# Designing a minibinder against a Closterium DUF952 protein

A methionine on a short helix, flanked by a leucine and a pair of phenylalanines, marked the centre of the binding site on this target, a DUF952 domain-containing protein from the Closterium peracerosum-strigosum-littorale complex. The binder was a helical miniprotein of 94 residues. All structures, and all calls on whether a mutation helped, hurt or preserved binding, came from computation rather than measurement.

Target sequence: MAEQAAPPDHEFVYRISPEAEWRHAQAAGRFVGSDFDRQSGFIHLSTADQVGGTVLMFFAGRDDLMLLQIRAHTLGARLVYEPVPDLGLFPHLYCLAPPTDPSASRRSEEAGEEEGVSGMALSAVVQAVKLPLKDGVHMLPSFLSAS

Starting binder: MEELTLEEIDEAQREVRRKRGLSEDDGISGVDTLFNALKEIARLALSGDKREARRLAKELARHFNYAAKRFGFTPEEVETLKRLKKKVIKLAKQ

Backbone model:
């Protein structure tokens, strides 16, 4: 468990995403997040041990959820772990410019055309799995409890 | 007796939806989320999965105030939810 010194990083972070949101990202070629993300100024993500609580508290009863597994290192320095009052450190992705684009230094004019949100590259998503709701309970993948 | 807890949550949920003018055609609304979370935990506890029910009950307790504010519950609705939360937590600890 991570009760010792603050964890330095995580290999994976996760997005709990309605299927429609994921479908839109696939069609658009990038993940721009929800209205709530845009109002917050960052994409809300979860660590493996935060997924269950986030599903319960913000998505309970929904049968249209995907879990996106994202390799954290591909997100670069725009992935920041920030305190949420009373809840601890959560991964927040600040997508002000593409963090993994090799031409990022030359993309400042293109980023202006995208009006401050460039989104997450879909290549960061290692896999997308459904989160089924069975008998009123979300069934989480066992790989979330392996540590 | 533990099955009455699920019925109590359902009744409270229906009352909140009724007060908000929501019908079954409106689907899942933000006001449903905490009720659905309470039911999910209660179902786990009743099925005998007490360890998972207790784990999720801890998460619910940690997030309760944040979620109640985010979804815009009235003070009266928050008190109802707190009462139901206590019952669900007790059910998970048995």
């Amino acid at each position: 468990m991570a009760e010792q010194a603050a964890p330095p990083d995580h290999e994976f972070v996760y997005r709990i995403s309605p299927e429609a949101e994921w479908r839109h990202a696939q069609a658009a070629g990038r993940f721009v997040g929800s209205d709530f993300d845009r109002q917050s100024g960052f994409i809300h993500l979860s660590t493996a041990d935060q997924v269950g609580g986030t599903v319960l508290m913000f998505f309970a009863g929904r049968d249209d959820l995907m879990l996106l597994q994202i390799r954290a290192h591909t997100l670069g320095a725009r992935l920041v772990y920030e305190p949420v009052p009373d809840l601890g450190l959560f991964p927040h992705l600040y997508c002000l410019a593409p963090p993994t684009d090799p031409s990022a230094s030359r993309r400042s004019e293109e980023a202006g055309e995208e009006e401050g949100v460039s989104g997450m590259a879909l290549s960061a998503v290692v896999q997308a799995v459904k989160l089924p709701l069975k008998d009123g309970v979300h069934m989480l993948p066992s790989f979330l409890s392996a540590s | 007796m533990e099955e009455l807890t699920l019925e109590e949550i359902d009744e409270a949920q229906r009352e909140v939806r009724r007060k908000r003018g929501l019908s079954e055609d409106d689907g899942i609304s933000g006001v449903d989320t905490l009720f659905n979370a309470l039911k999910e935990i209660a179902r786990l506890a009743l099925s005998g999965d007490k360890r998972e029910a207790r784990r999720l009950a801890k998460e619910l307790a940690r997030h309760f105030n944040y979620a109640a504010k985010r979804f815009g519950f009235t003070p009266e609705e928050v008190e109802t939810l707190k009462r139901l939360k206590k019952k669900v937590i007790k059910l998970a600890k048995q």

In the starting model, binder helices 2 and 3 lay across the target's L56, M57 and F58. Helix 2 also reached the target loops around A60 and V137, while helix 3 extended toward the target's F36, V84 and L87. Each step mutated the current lead, initially the starting binder, and was compared with it.

## Step 1: E76D

E76D left predicted affinity about the same. The binder's E76 sat on helix 4 and had no persistent contact with the target, and neither did the aspartate. The mutation kept the negative charge and only shortened a side chain outside the interface. It was not carried forward.

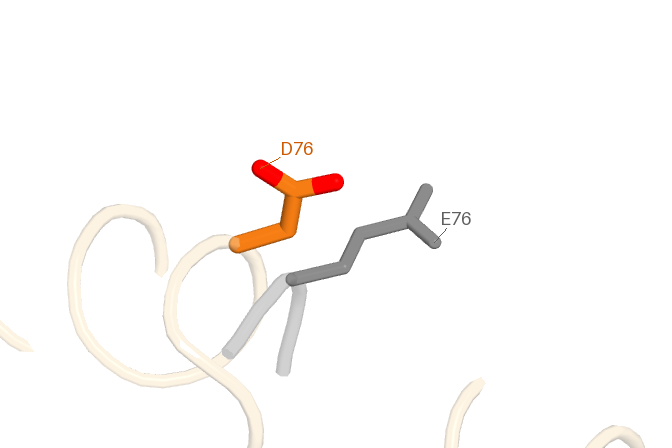
E76D, with no target residue near enough to draw; close-ups show the old side chain in gray, the new one in orange and target residues in blue. In every panel, a dashed line is a polar contact in that particular model; the discussion ignores those that don't recur across predictions.

## Step 2: E59Q

With E59Q, predicted affinity was essentially unchanged. On binder helix 3, the glutamate had only grazed the target's G53 and M57, and the glutamine similarly grazed G53 and L56. The binder's own L56 lost its contact with the target's L56. Removing the charge from such a loosely engaged side chain apparently mattered little, and the starting binder remained the current lead.

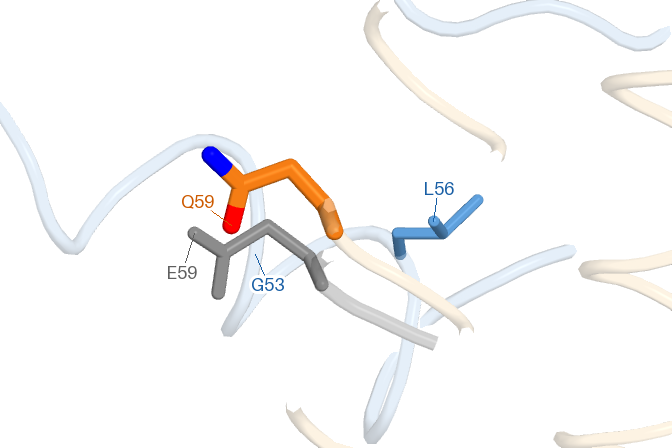
E59Q beside the target's G53 and L56.

## Step 3: F73L

Predicted affinity was higher with F73L. Position 73 lay in the binder loop after helix 3, where neither phenylalanine nor leucine held a lasting contact with the target. The one gain was elsewhere, between the binder's T33 and the target's A60. A smaller hydrophobic residue may have let the helices settle differently, but the contacts did not establish a cause. This variant became the current lead.

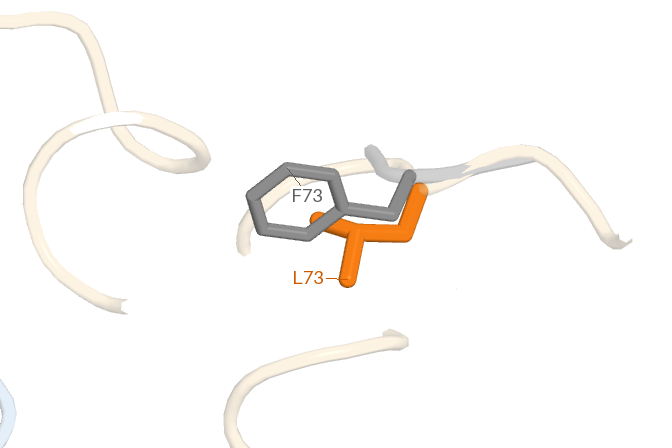
F73L, with no target residue within drawing range.

## Step 4: L56Q

L56Q gave lower predicted affinity. The binder's leucine, on helix 3, had rested against the target's L56, and the glutamine did so too. The binder's I41 lost contact with that target leucine, although the binder's E40 gained a hydrogen bond to the target's G61 backbone and a contact with G136. A plausible reading was that glutamine put a polar amide against a hydrophobic surface without finding a hydrogen-bond partner of its own. The leucine was kept.

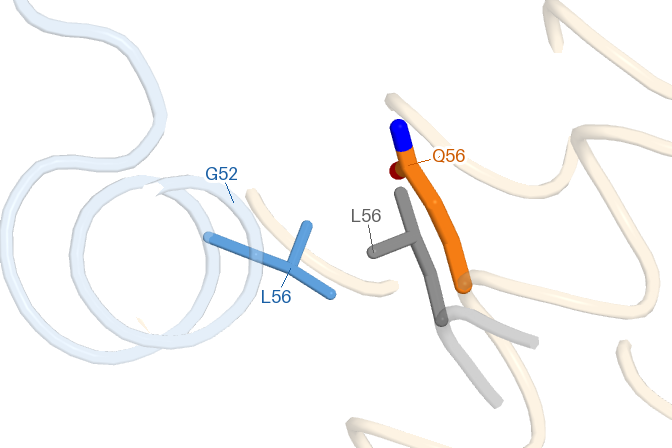
The binder's L56Q near the target's G52 and L56.

## Step 5: R43S

Changing R43 to serine lowered predicted affinity. In the current lead, this arginine reached from helix 2 to lie along the target's G136 and V137. Serine gave up both contacts and only brushed the target's D135. Arginine's long hydrocarbon stem can cover a loop surface that serine cannot reach, and its positive charge may also have suited the nearby aspartate. R43S was dropped.

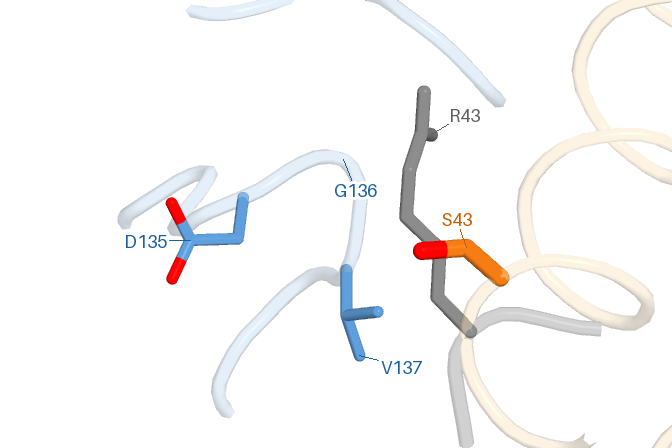
R43S facing the target's D135, G136 and V137.

## Step 6: R43D

Predicted affinity was much lower for R43D. Like serine, aspartate was too short to keep the contacts with the target's G136 and V137, and it made only a glancing approach to D135. It also brought a negative charge toward that acidic residue. Lost coverage could account for both results at position 43, with repulsion explaining the larger penalty here. Arginine stayed.

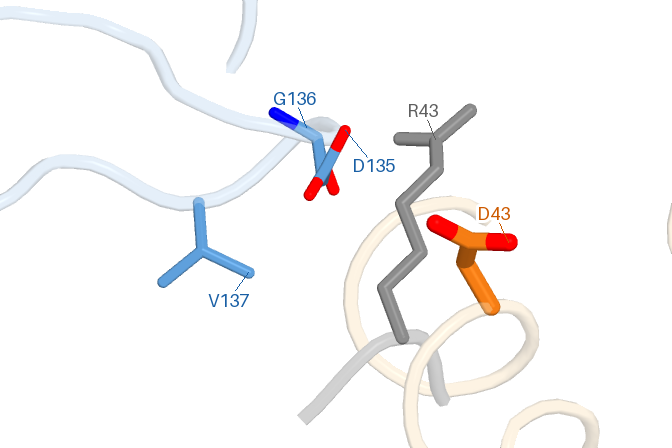
R43D next to the target loop residues D135, G136 and V137.

## Step 7: I28Q, E59S, L60V and R62I

Together, I28Q, E59S, L60V and R62I made predicted affinity far lower. The variant could not be placed reliably on the target, so its contacts were unknown. In the current lead, the binder's loop residue I28 lay against the target's G61 and R62. On helix 3, E59 skimmed the target's G53 and M57, L60 met M57, and the binder's R62 leaned on L87 while hydrogen bonding to the backbones of D86 and L87.

Isoleucine could not supply those side-chain hydrogen bonds, valine had less reach than leucine, and glutamine made a hydrophobic contact site polar. Any of these might have contributed, and the set was discarded.

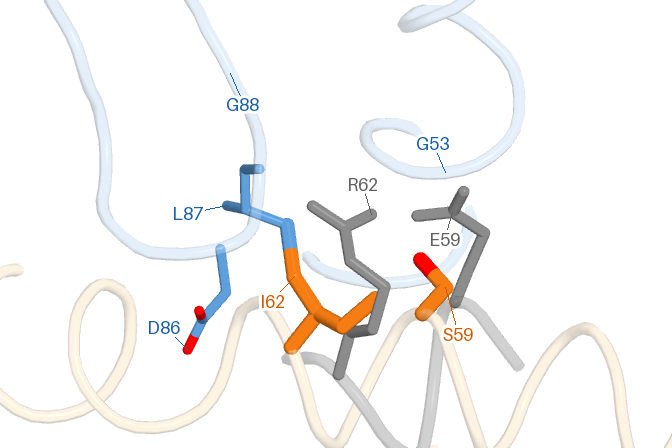
R62I and E59S with the target's G53, D86, L87 and G88.

## Step 8: E40R

E40R led to much lower predicted affinity. From helix 2, the glutamate had lain against the target's L56 and V137 and hydrogen bonded to the H138 backbone. Arginine kept the nonpolar contacts but not the bond. Other binder residues also let go: T33 of the target's A60, N36 of G61, and I41 of L56.

A carboxylate can accept a hydrogen bond from a backbone NH, whereas arginine's side chain is a donor. That mismatch, together with the added bulk, probably disturbed the seating of helix 2. The current lead was retained.

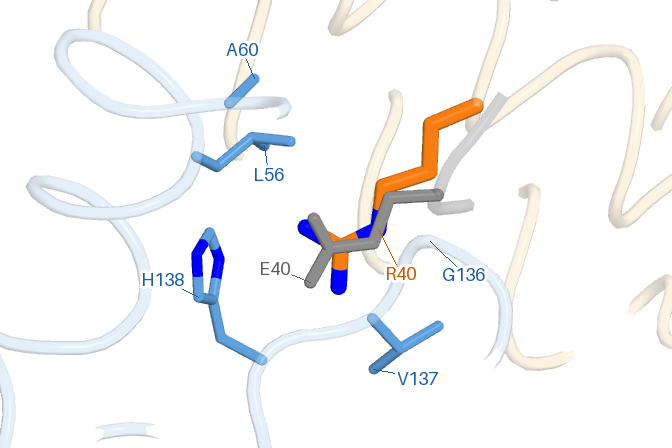
E40R among the target's L56, A60, G136, V137 and H138.

## Step 9: T33W, N36W, E40S and R62M

The combination of T33W, N36W, E40S and R62M had far lower predicted affinity. No dependable bound arrangement emerged. Beforehand, the binder's T33 had nestled against the target's F58, F59 and A60, and N36 had met A60 and G61, hydrogen bonding to the A60 backbone.

Tryptophans may have been too large for these close-fitting helix 2 positions. Serine also lacked the reach of the binder's E40 toward the target's H138, and methionine could not replace the bonds from the binder's R62 to the target's D86 and L87. The effects could not be separated, and none of the mutations was kept.

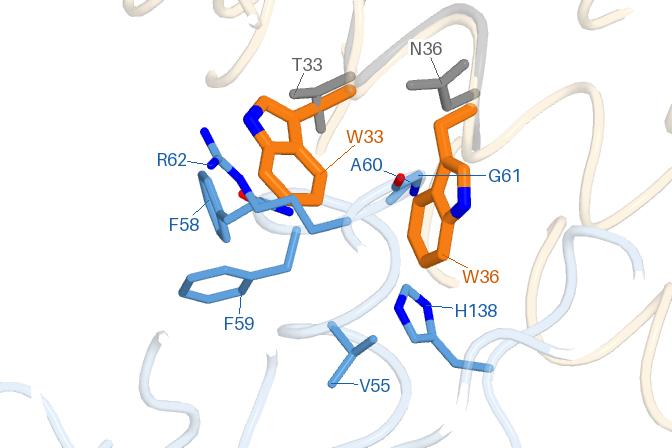
T33W and N36W, overlaid on the earlier design's pose, with the target's V55, F58, F59, A60, G61, R62 and H138.

## Step 10: L56I

With L56I, predicted affinity was much lower. The isoleucine still touched the target's L56, but the binder's E40 lost its bond to the target's H138, I41 lost the target's L56, and R43 lost G136. Isoleucine branches right beside the backbone, so it may have nudged the neighbouring helix 2 out of register. Matching leucine's size and hydrophobicity was not enough, and the mutation was set aside.

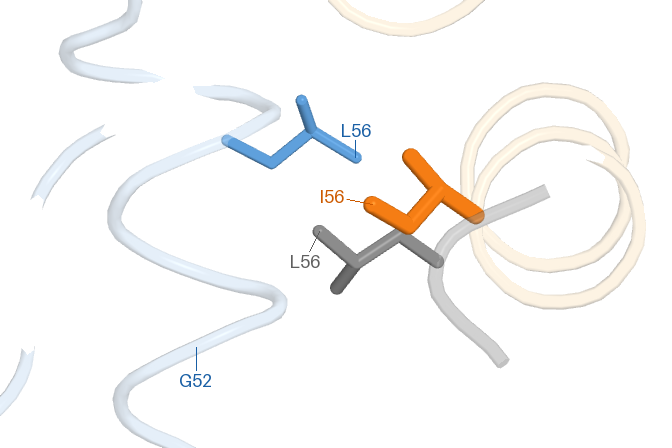
The binder's L56I beside the target's G52 and L56.

## Step 11: L34Y

L34Y brought lower predicted affinity. The leucine on binder helix 2 had only just reached the target's M57, whereas tyrosine made full contact with it. The contacts therefore did not explain the decline, though the larger, more polar ring might have fitted poorly among the binder's own side chains. L34 was retained.

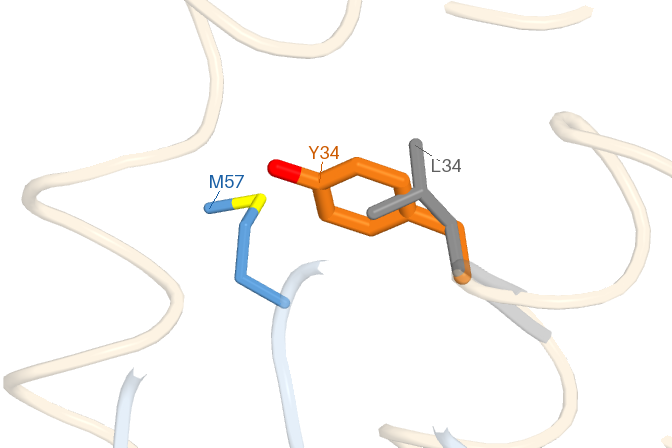
L34Y next to the target's M57.

## Step 12: E40D

Shortening E40 to aspartate left predicted affinity far lower. The charge was preserved, but the hydrogen bond to the target's H138 and the firm contacts with its L56 and V137 gave way to faint ones with A60, G136 and V137. The binder's I41 and R43 also slipped off the target's L56 and G136, respectively. Taken with E40R, this suggested that the position needed both glutamate's length and its acceptor group. The current lead did not change.

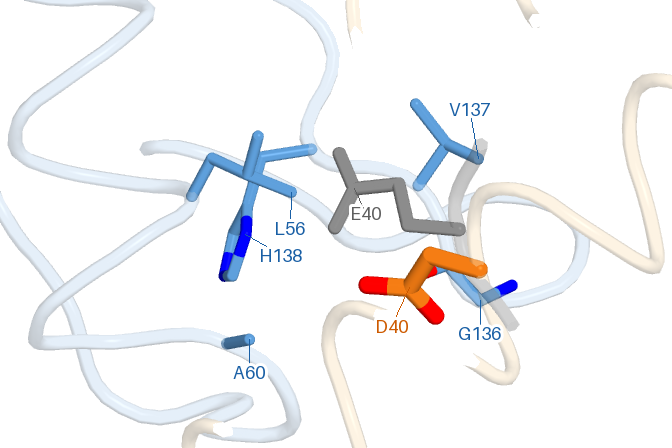
E40D with the target's L56, A60, G136, V137 and H138.

## Step 13: L56R

Predicted affinity was much higher with L56R. The binder's residue exchanged its contact with the target's L56 for a hydrogen bond to the H138 backbone. Arginine is long and flexible and can donate to a backbone carbonyl, which probably let it use a partner that leucine, isoleucine and the shorter glutamine had not.

The binder's I41 again lost the target's L56. Since that had also happened with glutamine and isoleucine, this contact was a poor guide to the outcome. The L56R variant took over as the current lead.

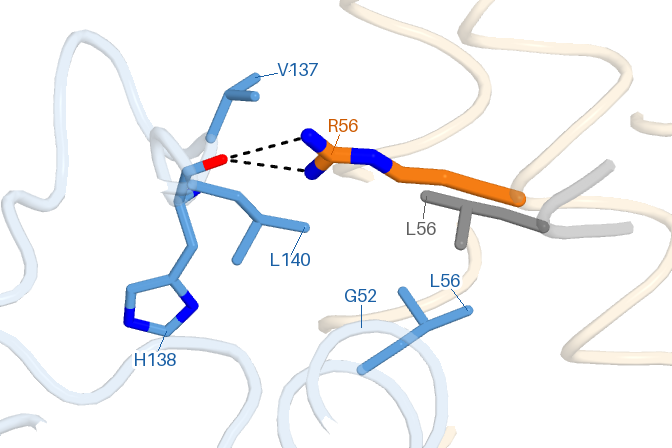
The binder's L56R with the target's G52, L56, V137, H138 and L140.

## Step 14: E59D, L60F, H63Y and F71W

E59D, L60F, H63Y and F71W jointly gave higher predicted affinity. All lay on binder helix 3. D59 kept the glutamate's contact with the target's G53 and added a hydrogen bond to its backbone, which glycine leaves unusually accessible. F60 took over the leucine's place against the target's M57. Y63 kept the histidine's contacts with the target's G53, M57 and L87 and extended to F90. W71 stayed on the target's F58 and added a bond to the M57 backbone, something an indole NH can offer and phenylalanine cannot.

The binder's L34 also closed on the target's M57, and A67 on both M57 and F58. Fuller enclosure of the methionine and the new backbone bonds were plausible reasons for the gain, but no single mutation could be credited. All four were carried forward.

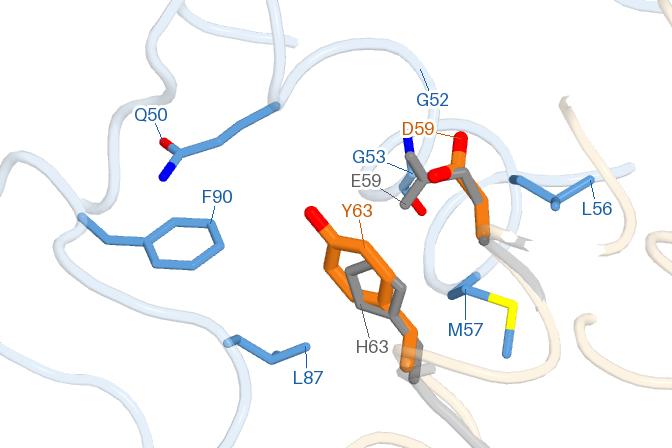
H63Y and E59D with the target's Q50, G52, G53, L56, M57, L87 and F90.

## Step 15: W71M

W71M made little difference to predicted affinity. Methionine maintained the contact with the target's F58 but lost the hydrogen bond to M57, and the binder's L34 and A67 also withdrew from M57. These interactions thus seemed dispensable, with hydrophobic cover of F58 perhaps sufficient at this position. The current lead kept its tryptophan.

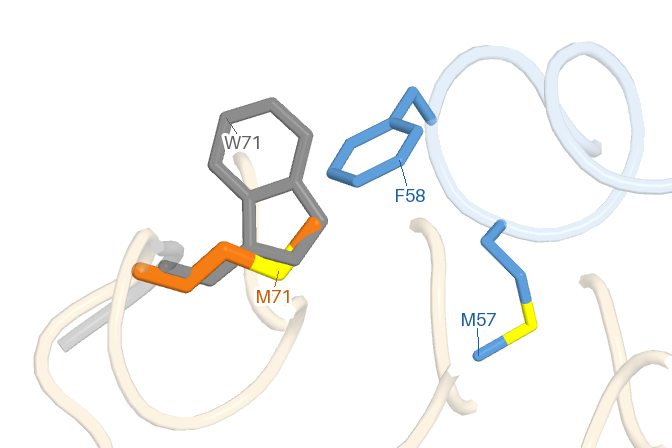
W71M against the target's M57 and F58.

## Step 16: E40R, R56D, R62Y and R70M

Predicted affinity was far lower when E40R, R56D, R62Y and R70M were combined. In the current lead, the binder's E40 touched the target's L56 and V137, though it no longer showed its bond to H138; R40 touched only V137. D56 lay against the target's L56 and lost the arginine's bond to H138. Y62 stayed on the target's L87 but bonded to the G88 backbone instead, and M70 preserved the arginine's contacts with the target's F36 and F58.

The binder's D59 also lost its bond to the target's G53, and L34 and A67 lost M57. The charge reversals were the likeliest causes, given the earlier results at positions 40 and 56, but this step did not isolate them. The set was rejected.

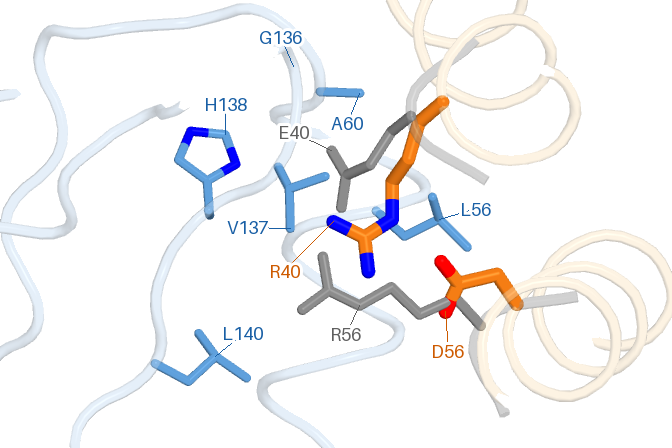
E40R and R56D near the target's L56, A60, G136, V137, H138 and L140.

## Step 17: N36F, D59A, R62T and F64K

For N36F, D59A, R62T and F64K together, predicted affinity was much lower. The complex was too uncertain for new contacts to be read. In the current lead, the binder's N36, D59 and R62 had hydrogen bonded to the target backbone at A60, G53 and L87, respectively. Phenylalanine and alanine side chains cannot form such bonds, and threonine probably fell short. The binder's F64 had only lightly touched the target's M57, so lysine there may instead have unsettled the binder's own core. The individual costs remained unknown, and the current lead stood.

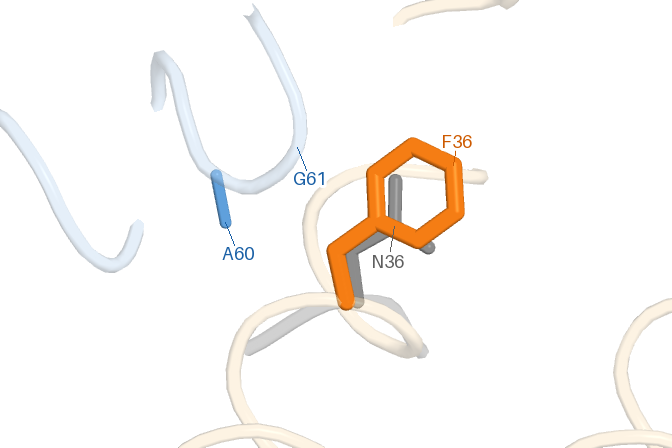
N36F, superimposed on the earlier design's pose, with the target's A60 and G61.

## Resulting design

The best design came from step 14 and carried L56R, E59D, L60F, H63Y, F71W and F73L. Its interface was modelled with confidence, and its predicted affinity was much higher than that of the starting binder.

Final binder: MEELTLEEIDEAQREVRRKRGLSEDDGISGVDTLFNALKEIARLALSGDKREARRRAKDFARYFNYAAKRWGLTPEEVETLKRLKKKVIKLAKQ

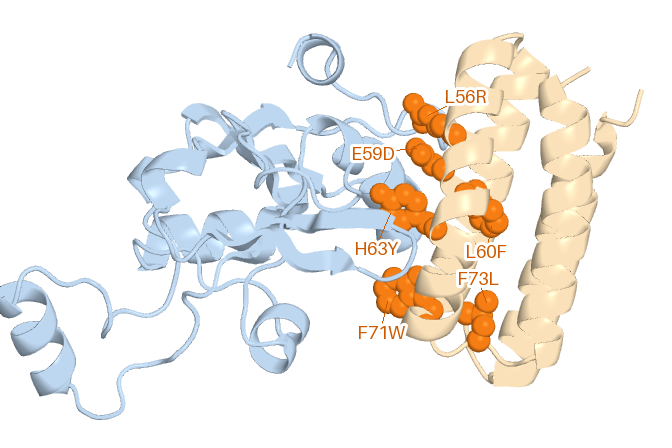
The final complex, with the target in pale blue, the binder in pale orange and side chains that differ from the start as orange spheres.

## What the predictions favored

The predictions favored hydrophobic cover over the target's M57 and F58, ringed by hydrogen bonds to exposed backbone. The binder's F60, Y63, Y66 and A67 supplied much of the cover, with the tyrosines extending it toward the target's V84, L87 and F90, and R70 lying on F36 and F58. Position 71 accepted tryptophan or methionine. Away from the interface, leucine was preferred to phenylalanine at 73, for unclear reasons.

The clearest preferences were at the target loop from D135 to H138. It called for long binder side chains: arginine at 56 to bond to the H138 backbone, glutamate at 40 against the target's L56 and V137, and arginine at 43 over G136. The binder's N36, D59 and R62 made further backbone bonds, although the value of each was not isolated.

Substitutions to avoid were short residues at binder position 43, especially an acidic one, aspartate or arginine at 40, glutamine or isoleucine at 56, and tyrosine at 34. Every multiple mutation that replaced the binder's R62 along with other interface residues also had much lower predicted affinity, which argued for preserving that rim of backbone bonds.